Engineer: The target is a PH domain-containing protein from Mycobacterium, possibly just one domain of it, and the binder is a nanobody.

Target sequence: MQKNQDPAAVACALTASDRAARIAWIEQLNATALDGYRRDGCRIRLRYRPEAAARARELVRRERQCCPFLHFDTEEDDDAFVVTIDAPTGLAADADALFAPYTRSGGHE

Starting nanobody: EVQLVESGGGVVQPGGSLRLSCVASRISYRIEYAAWYRQTPGNQRDWLATIATTGFSIYADSVKGRFTVSRDNAKNTVYLQMNSLRPEDTALYYCRDLKYDYWGQGTLVTVSS

The predicted pose of the binder on its target:
Amino acid sequence: MQKNQDPAAVACALTASDRAARIAWIEQLNATALDGYRRDGCRIRLRYRPEAAARARELVRRERQCCPFLHFDTEEDDDAFVVTIDAPTGLAADADALFAPYTRSGGHE
Amino acid sequence: EVQLVESGGGVVQPGGSLRLSCVASRISYRIEYAAWYRQTPGNQRDWLATIATTGFSIYADSVKGRFTVSRDNAKNTVYLQMNSLRPEDTALYYCRDLKYDYWGQGTLVTVSS
């Protein structure tokens, strides 16, 4: 499998494995950390527990890399870490399918 | 398990054109929204274009104006038309189904004199 080499190469192998199982990883994160979400057209806001901020930031990092046609914003306060995702309006007909990975295990507000 | 299958890669001279195709490995699986990526050795995959079920498409700046993504829903096929090819377009080209994160094995495009 992976040879002993620098940590970046090992991290890439784990990241590649996580990309192959992208949806499963998002579902596990959201099952443990997502408090709810709100969908408004081509925008979805995901509300995470504040103690899960590091994992939610990792979600954003991964999703920006694989899906640069989506726009991701984050905001954090004492009560929550919030991820806002916007799809281009030209993808509105597919927005339900585009956002489905983010909502499979989460609650709805 | 569904896989996507890319085809149409090959060797072309600079300035040439190729059309890549992407189909599903199972006839019953309908490709919905899809994207094209490419990868050179030692580098991460670069996004090129995305096409919605409606045919709406968006492009990376690096290929806008030269590449066109399209679909034929009757044939359940997604295409990438590549024009004005350059040596830097040499790469392995992948199709991706964005709903279920299915990928193909890639098709190789080589642009050389």

Where does the nanobody sit?

Analyst: On a surface of helices and loops. Numbering sequentially along each chain, its framework meets target Gln65, Cys66, Pro68 and Phe69. Its binding loops, CDR1 to CDR3, reach the target's hydrophobic Phe69, Leu91, Ala97 and Leu98 and its charged Arg22 and Asp94. All structures and outcomes here are computed, and none is measured.

Engineer: What does Thr50Ile do in CDR2?

Analyst: It is predicted to be helpful, making this the best design so far. Thr50 only grazes target Phe69, whereas isoleucine packs against both Phe69 and Leu91. In this setting, a larger nonpolar side chain probably covers that patch better. Binder Tyr33 also gains hydrogen bonds to the target backbone.

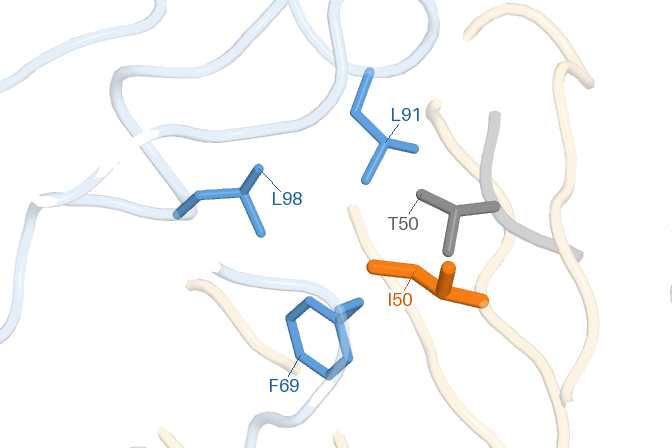
Thr50Ile, with the old side chain gray, the new one orange, and target Phe69, Leu91 and Leu98 blue. Dashes in these pictures mark polar contacts in a single prediction; a bond that most other predictions lack is treated as absent in the text.

Engineer: Keeping that, what about Thr53Gly?

Analyst: This mutant is expected to be a weaker binder and is dropped. Thr53 in CDR2 lightly touches target Asp94, and with glycine no reliable pose emerges. So faint a contact explains little, though glycine may loosen the loop.

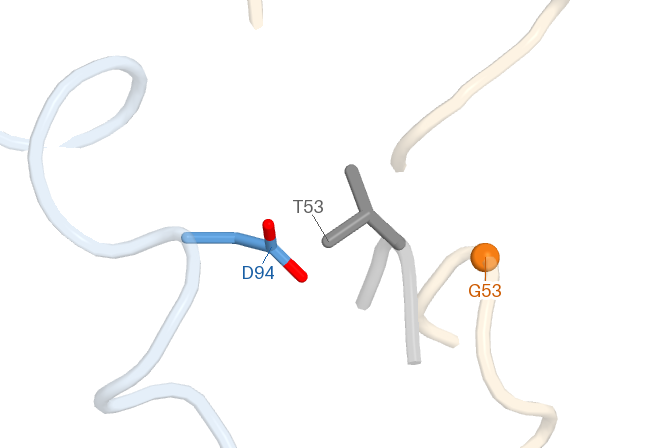
Thr53Gly beside target Asp94.

Engineer: And Thr54Phe in CDR2 with Leu98Trp in CDR3?

Analyst: The pair is predicted to be harmful, so neither stays. Thr54 skims target Ala93, while binder Leu98 rests against target Phe69 and the target's own Leu98. The mutant cannot be placed with confidence. Either bulky ring might crowd the interface.

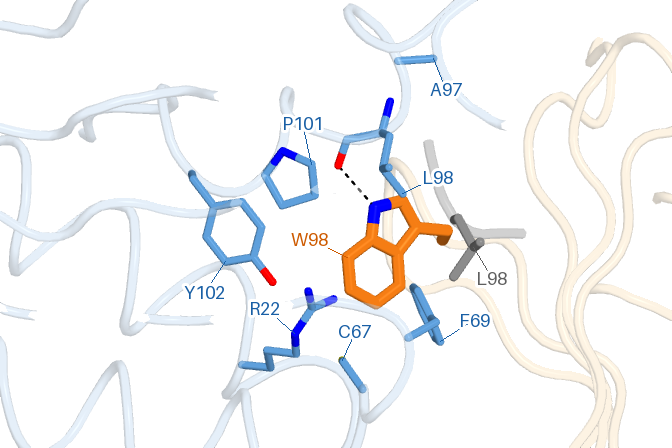
Leu98Trp among target residues including Phe69, Ala97 and Leu98.

Engineer: What happens with Tyr33Ile in CDR1 and Ile58Val in CDR2?

Analyst: That is expected to be a much stronger binder, and it becomes the best design so far. Ile33 gives up tyrosine's hydrogen bonds to the target backbone but still packs against target Leu91, Asp94 and Leu98. Position 58 touches target Pro88 either way. Binder Thr53 gains packing with target Asp94, and binder Trp103 with target Leu14. A compact residue at 33 may seat better, though this mutant cannot separate the changes.

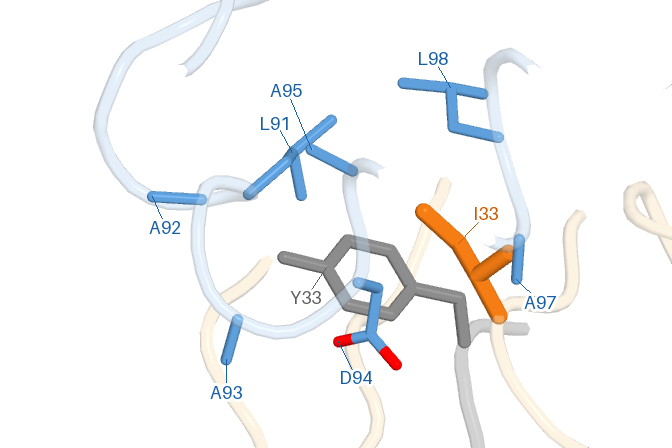
Tyr33Ile with target residues including Leu91, Asp94, Ala97 and Leu98.

Engineer: How do Lys99Tyr and Tyr102Thr fare in CDR3?

Analyst: Together they are predicted to be very harmful and are discarded. Position 99 keeps its contact with target Ala97, but Thr102 hardly reaches target Arg19, which Tyr102 lies against. The cost could come from that lost packing or from replacing a flexible, charged lysine with a ring.

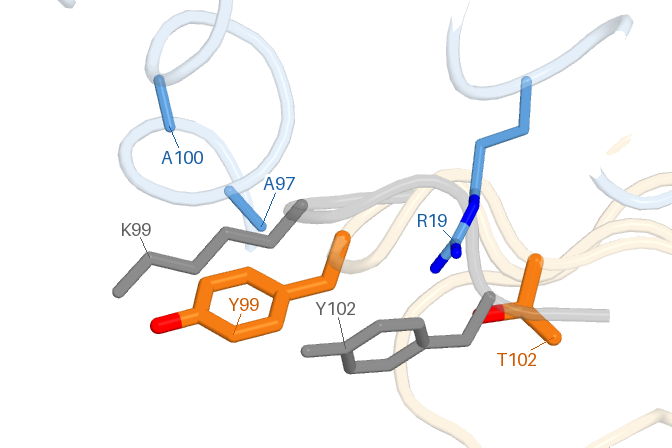
Lys99Tyr and Tyr102Thr with target Arg19, Ala97 and Ala100.

Engineer: What about Phe56Leu in CDR2 with Asp101Asn in CDR3?

Analyst: A much weaker binder is expected, so both are left out. Phe56 covers target Gly90 and Leu91, while leucine reaches only Gly90. Asp101 forms a salt bridge with target Arg22, which neutral asparagine loses as it settles against target Arg19. Either loss could matter.

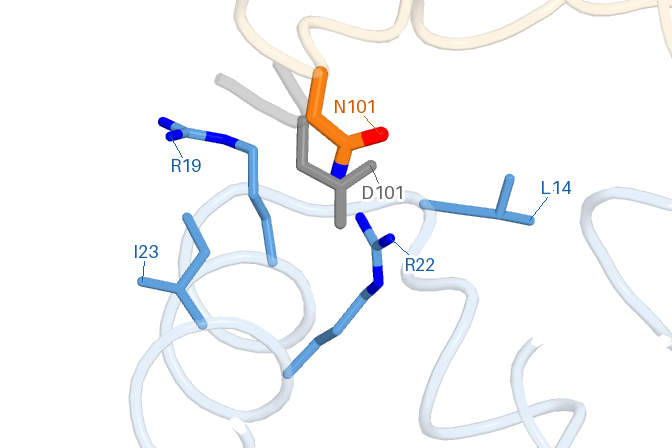
Asp101Asn with target Leu14, Arg19, Arg22 and Ile23.

Engineer: And Ala52Tyr alone, in CDR2?

Analyst: It is predicted to be harmful, and alanine stays. Ala52 just brushes target Gly90, Leu91 and Asp94. Tyrosine presses against target Thr89, Asp94 and Leu98, but the pose shifts and binder Ile33 loses its packing with target Leu91 and Asp94. The ring seems to win contacts at its neighbor's expense.

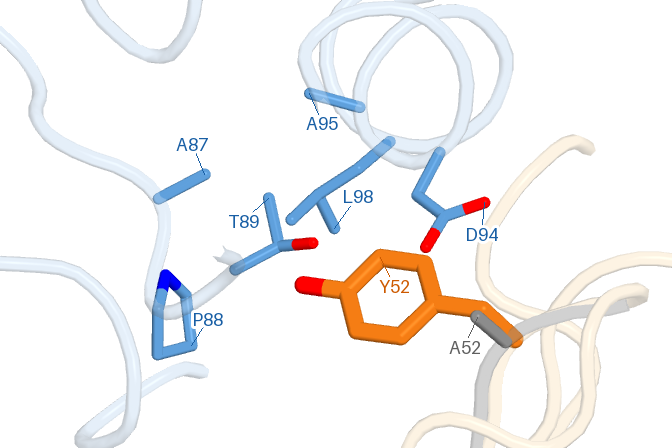
Ala52Tyr near target Thr89, Asp94 and Leu98, with the old binder laid onto the new pose.

Engineer: Suppose Ile50Thr is combined with Lys99Tyr?

Analyst: This mutant is expected to be a far weaker binder and is set aside. Threonine retains only glancing contact with target Phe69 and Leu91, and binder Arg96 loses its hydrogen bond to the backbone of target Cys66. Position 99 still meets target Ala97. Both mutants carrying Tyr99 fare badly, which casts suspicion on it without isolating it.

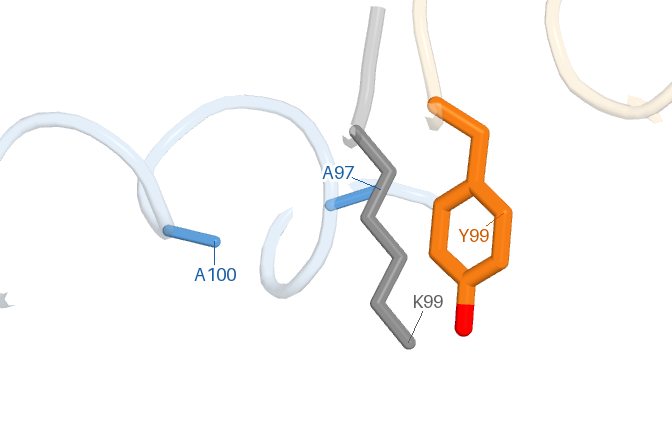
Lys99Tyr beside target Ala97 and Ala100.

Engineer: What do Ala52Val and Asp101Tyr do?

Analyst: They are predicted to be harmful as a pair, and neither is kept. Val52 packs more closely against target Leu91 and Asp94, and Tyr101 spreads over target Arg19, Arg22, Ile23 and Pro101. However, the salt bridge disappears, binder Ile33 loses target Leu91, and binder Leu98 loses target Leu98. The new packing apparently fails to compensate.

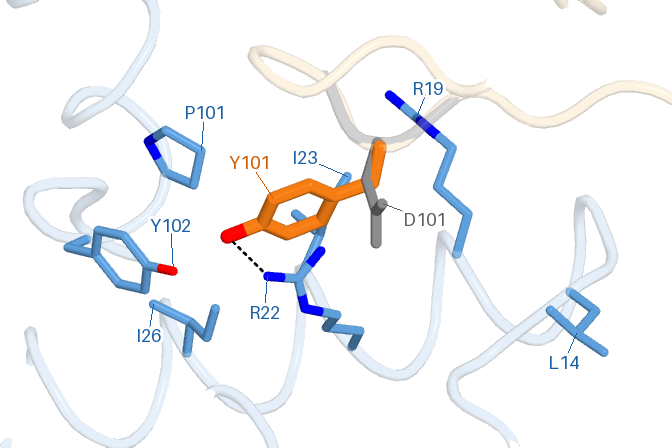
Asp101Tyr with target residues including Arg19, Arg22, Ile23 and Pro101.

Engineer: What if Ile33Tyr restores the original residue?

Analyst: That is predicted to be very harmful, so Ile33 remains. Tyrosine keeps isoleucine's partners, adds target Ala95 and Ala97, and hydrogen-bonds to the target backbone, while binder Thr53 loses its packing with target Asp94. This isolates position 33, where isoleucine is favored despite touching less. Accommodating the ring may cost more than its hydrogen bonds return.

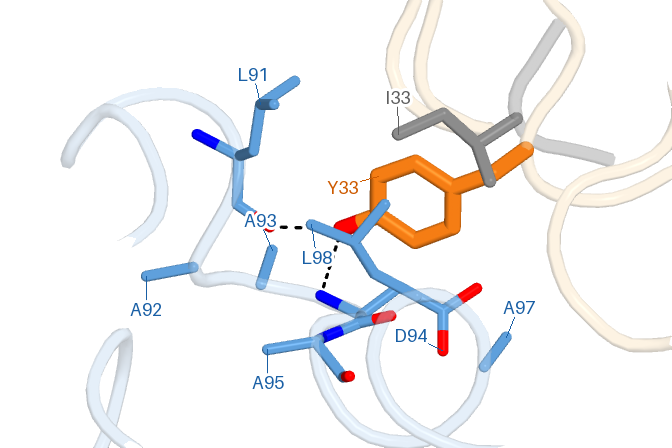
Ile33Tyr with target residues including Leu91, Asp94, Ala95 and Leu98.

Engineer: And Ile33Leu with Tyr100Phe in CDR3?

Analyst: The pair is predicted to be harmless but brings no gain, so it is not adopted. Leu33 holds target Asp94 and Leu98 while losing Leu91. Either ring at 100 only skirts target Arg19 and Arg104. A similar aliphatic residue seems acceptable at 33.

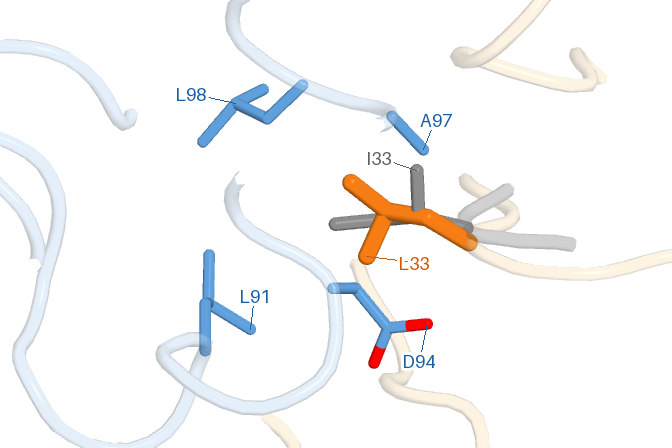
Ile33Leu with target Leu91, Asp94, Ala97 and Leu98.

Engineer: How about Ile50Thr with Arg96Ser in CDR3?

Analyst: This mutant is expected to be a stronger binder and becomes the best design so far. Arg96 hydrogen-bonds to the backbone of target Cys66 but sits near target Arg22, another positive charge. Serine makes no lasting contact, and Thr50 keeps target Phe69 while losing Leu91. The pose shifts: binder Glu32 and Ile33 gain target Ala97, and binder Asp101 loses its salt bridge. Relief of charge repulsion is a plausible reason, though Arg96Ser is not isolated.

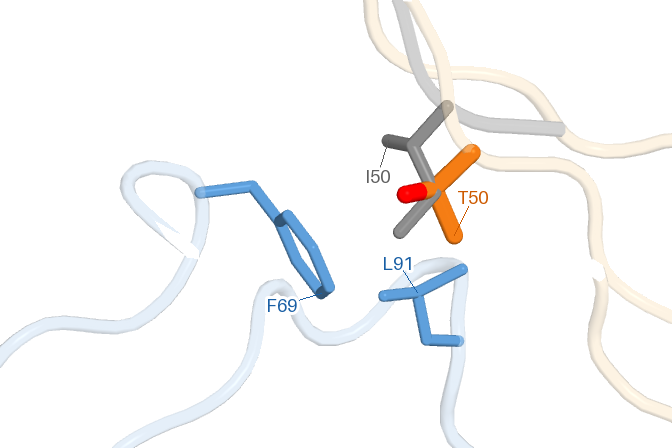
Ile50Thr beside target Phe69 and Leu91.

Engineer: From there, what do Thr50Arg and Thr53Asp do?

Analyst: They are predicted to be very harmful, and both threonines stay. Thr50 rests on target Phe69, and Thr53 now hydrogen-bonds to target Asp94. The mutant has no dependable pose. Arginine may bury a charge in a hydrophobic patch, and aspartate may repel target Asp94.

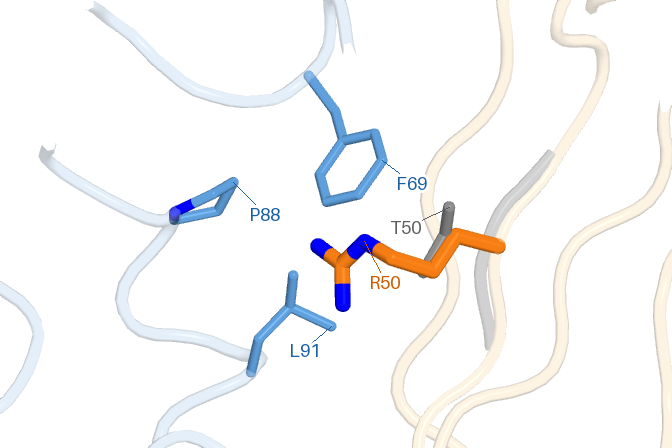
Thr50Arg near target Phe69, Pro88 and Leu91, with the mutant laid onto the earlier design's pose.

Engineer: What about Val58Glu with Tyr100Thr?

Analyst: A far weaker binder is expected, so neither carries forward. Val58 lies against target Phe69 in this pose, whereas glutamate meets target Pro88. Tyr100 packs against target Arg104, while threonine merely grazes target Ile23. A charge beside nonpolar residues, the missing ring, or both could be responsible.

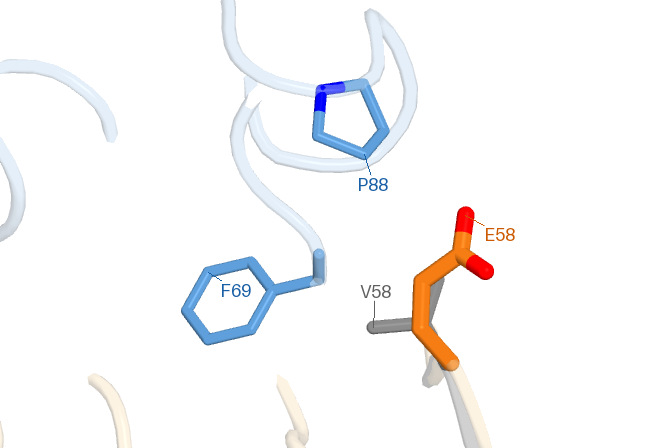
Val58Glu beside target Phe69 and Pro88.

Engineer: And Tyr100His by itself?

Analyst: It is predicted to be harmless, with no advantage, so tyrosine stays. Histidine gives up the packing against target Arg104 and scarcely reaches target Ile23, while binder Thr50 gains target Leu91. The packing against Arg104 therefore looks dispensable.

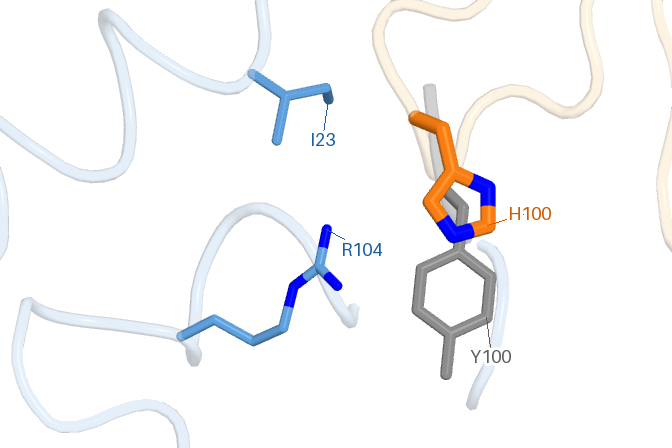
Tyr100His with target Ile23 and Arg104.

Engineer: What comes of Phe56Leu with Leu98Thr?

Analyst: The mutant is expected to be a much weaker binder and is dropped. Phe56 covers target Gly90 and Leu91, while binder Leu98 packs against target Phe69 and hydrogen-bonds through its backbone to target Arg22. With both side chains smaller, no trustworthy pose appears, perhaps because too much hydrophobic contact is gone.

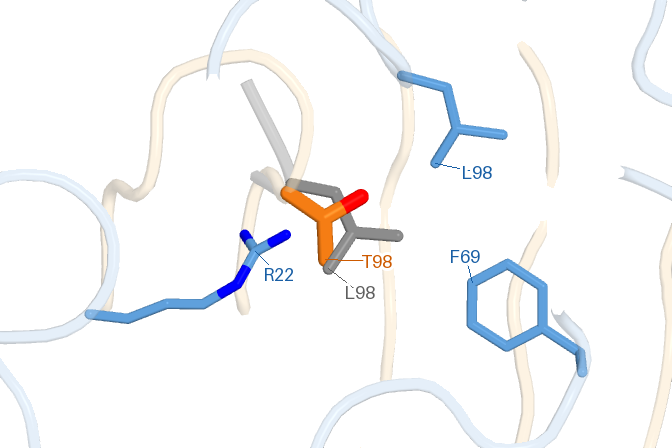
Leu98Thr near target Arg22, Phe69 and Leu98, with the mutant superimposed on the earlier design's pose.

Engineer: And Thr50Asp with Asp101Asn?

Analyst: This combination is predicted to be very harmful and is rejected. Thr50 touches target Phe69, and Asp101 now hydrogen-bonds to the backbone of target Ile23 and Ala24. The mutant's placement is uncertain. Aspartate probably suits the aromatic patch poorly, and asparagine may be a poorer partner for that backbone.

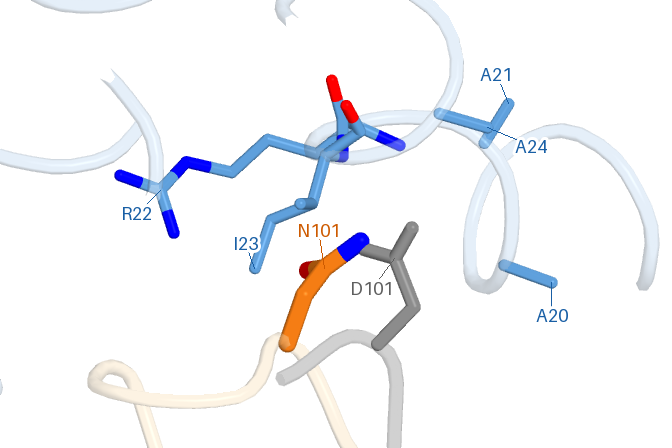
Asp101Asn near target Ala20 through Ala24, with the mutant laid onto the earlier design's pose.

Engineer: What does Leu98Gln do alone?

Analyst: It is expected to give a much weaker binder, so leucine stays. Glutamine still touches target Phe69 but loses the backbone hydrogen bond to target Arg22. Binder Asp101 regains its salt bridge with that arginine while losing its bonds to target Ile23 and Ala24. A polar amide likely fits this hydrophobic spot badly.

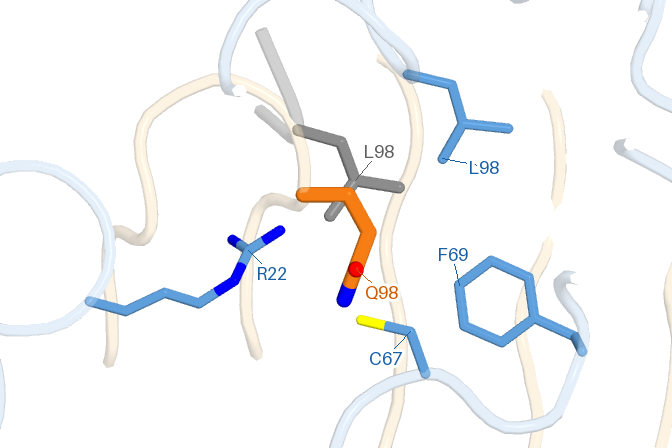
Leu98Gln with target Arg22, Cys67, Phe69 and Leu98.

Engineer: Which design is best overall?

Analyst: The one carrying Tyr33Ile, Ile58Val and Arg96Ser, with position 50 back at threonine. It is expected to be a much stronger binder than the start, and its interface is predicted with confidence.

Final nanobody: EVQLVESGGGVVQPGGSLRLSCVASRISYRIEIAAWYRQTPGNQRDWLATIATTGFSVYADSVKGRFTVSRDNAKNTVYLQMNSLRPEDTALYYCSDLKYDYWGQGTLVTVSS

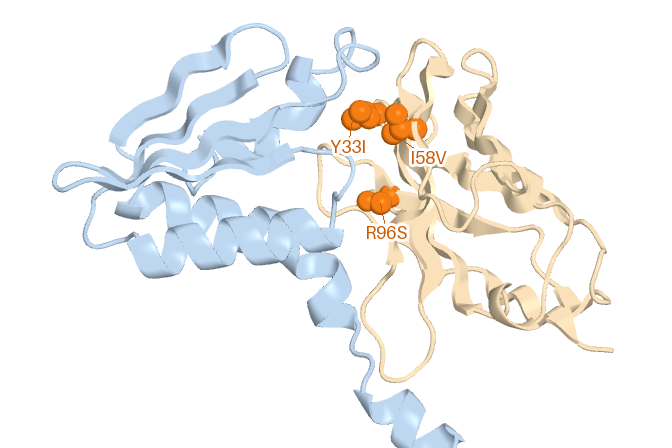
The final complex, with the target pale blue, the binder pale orange and side chains that differ from the start as orange spheres.

Engineer: So what does this target want from a binder?

Analyst: The predictions favor well-fitted hydrophobic side chains over target Phe69, Leu91 and Leu98. The clearest evidence is for isoleucine at binder position 33, where leucine also seems tolerated, and leucine at 98. Binder Phe56 and Val58 extend that cover, though they change only in pairs. Position 50 takes threonine or isoleucine, with isoleucine favored in the starting context. In the framework, binder Trp47 and Tyr37 meet target Phe69 and Cys66 respectively.

Around that core, the predictions favor binder Thr53 facing target Asp94 and a small residue at 52. More tentatively, they favor binder Lys99, Asp101 against the target's helix backbone, and a small neutral residue at 96 near target Arg22. Position 100 accepts several rings.

They disfavor tyrosine at binder positions 33 and 52, glycine at 53 and glutamine at 98. Paired changes also caution against charges at 50, 53 and 58. Extra contacts alone do not make a better predicted binder, particularly when they displace existing packing.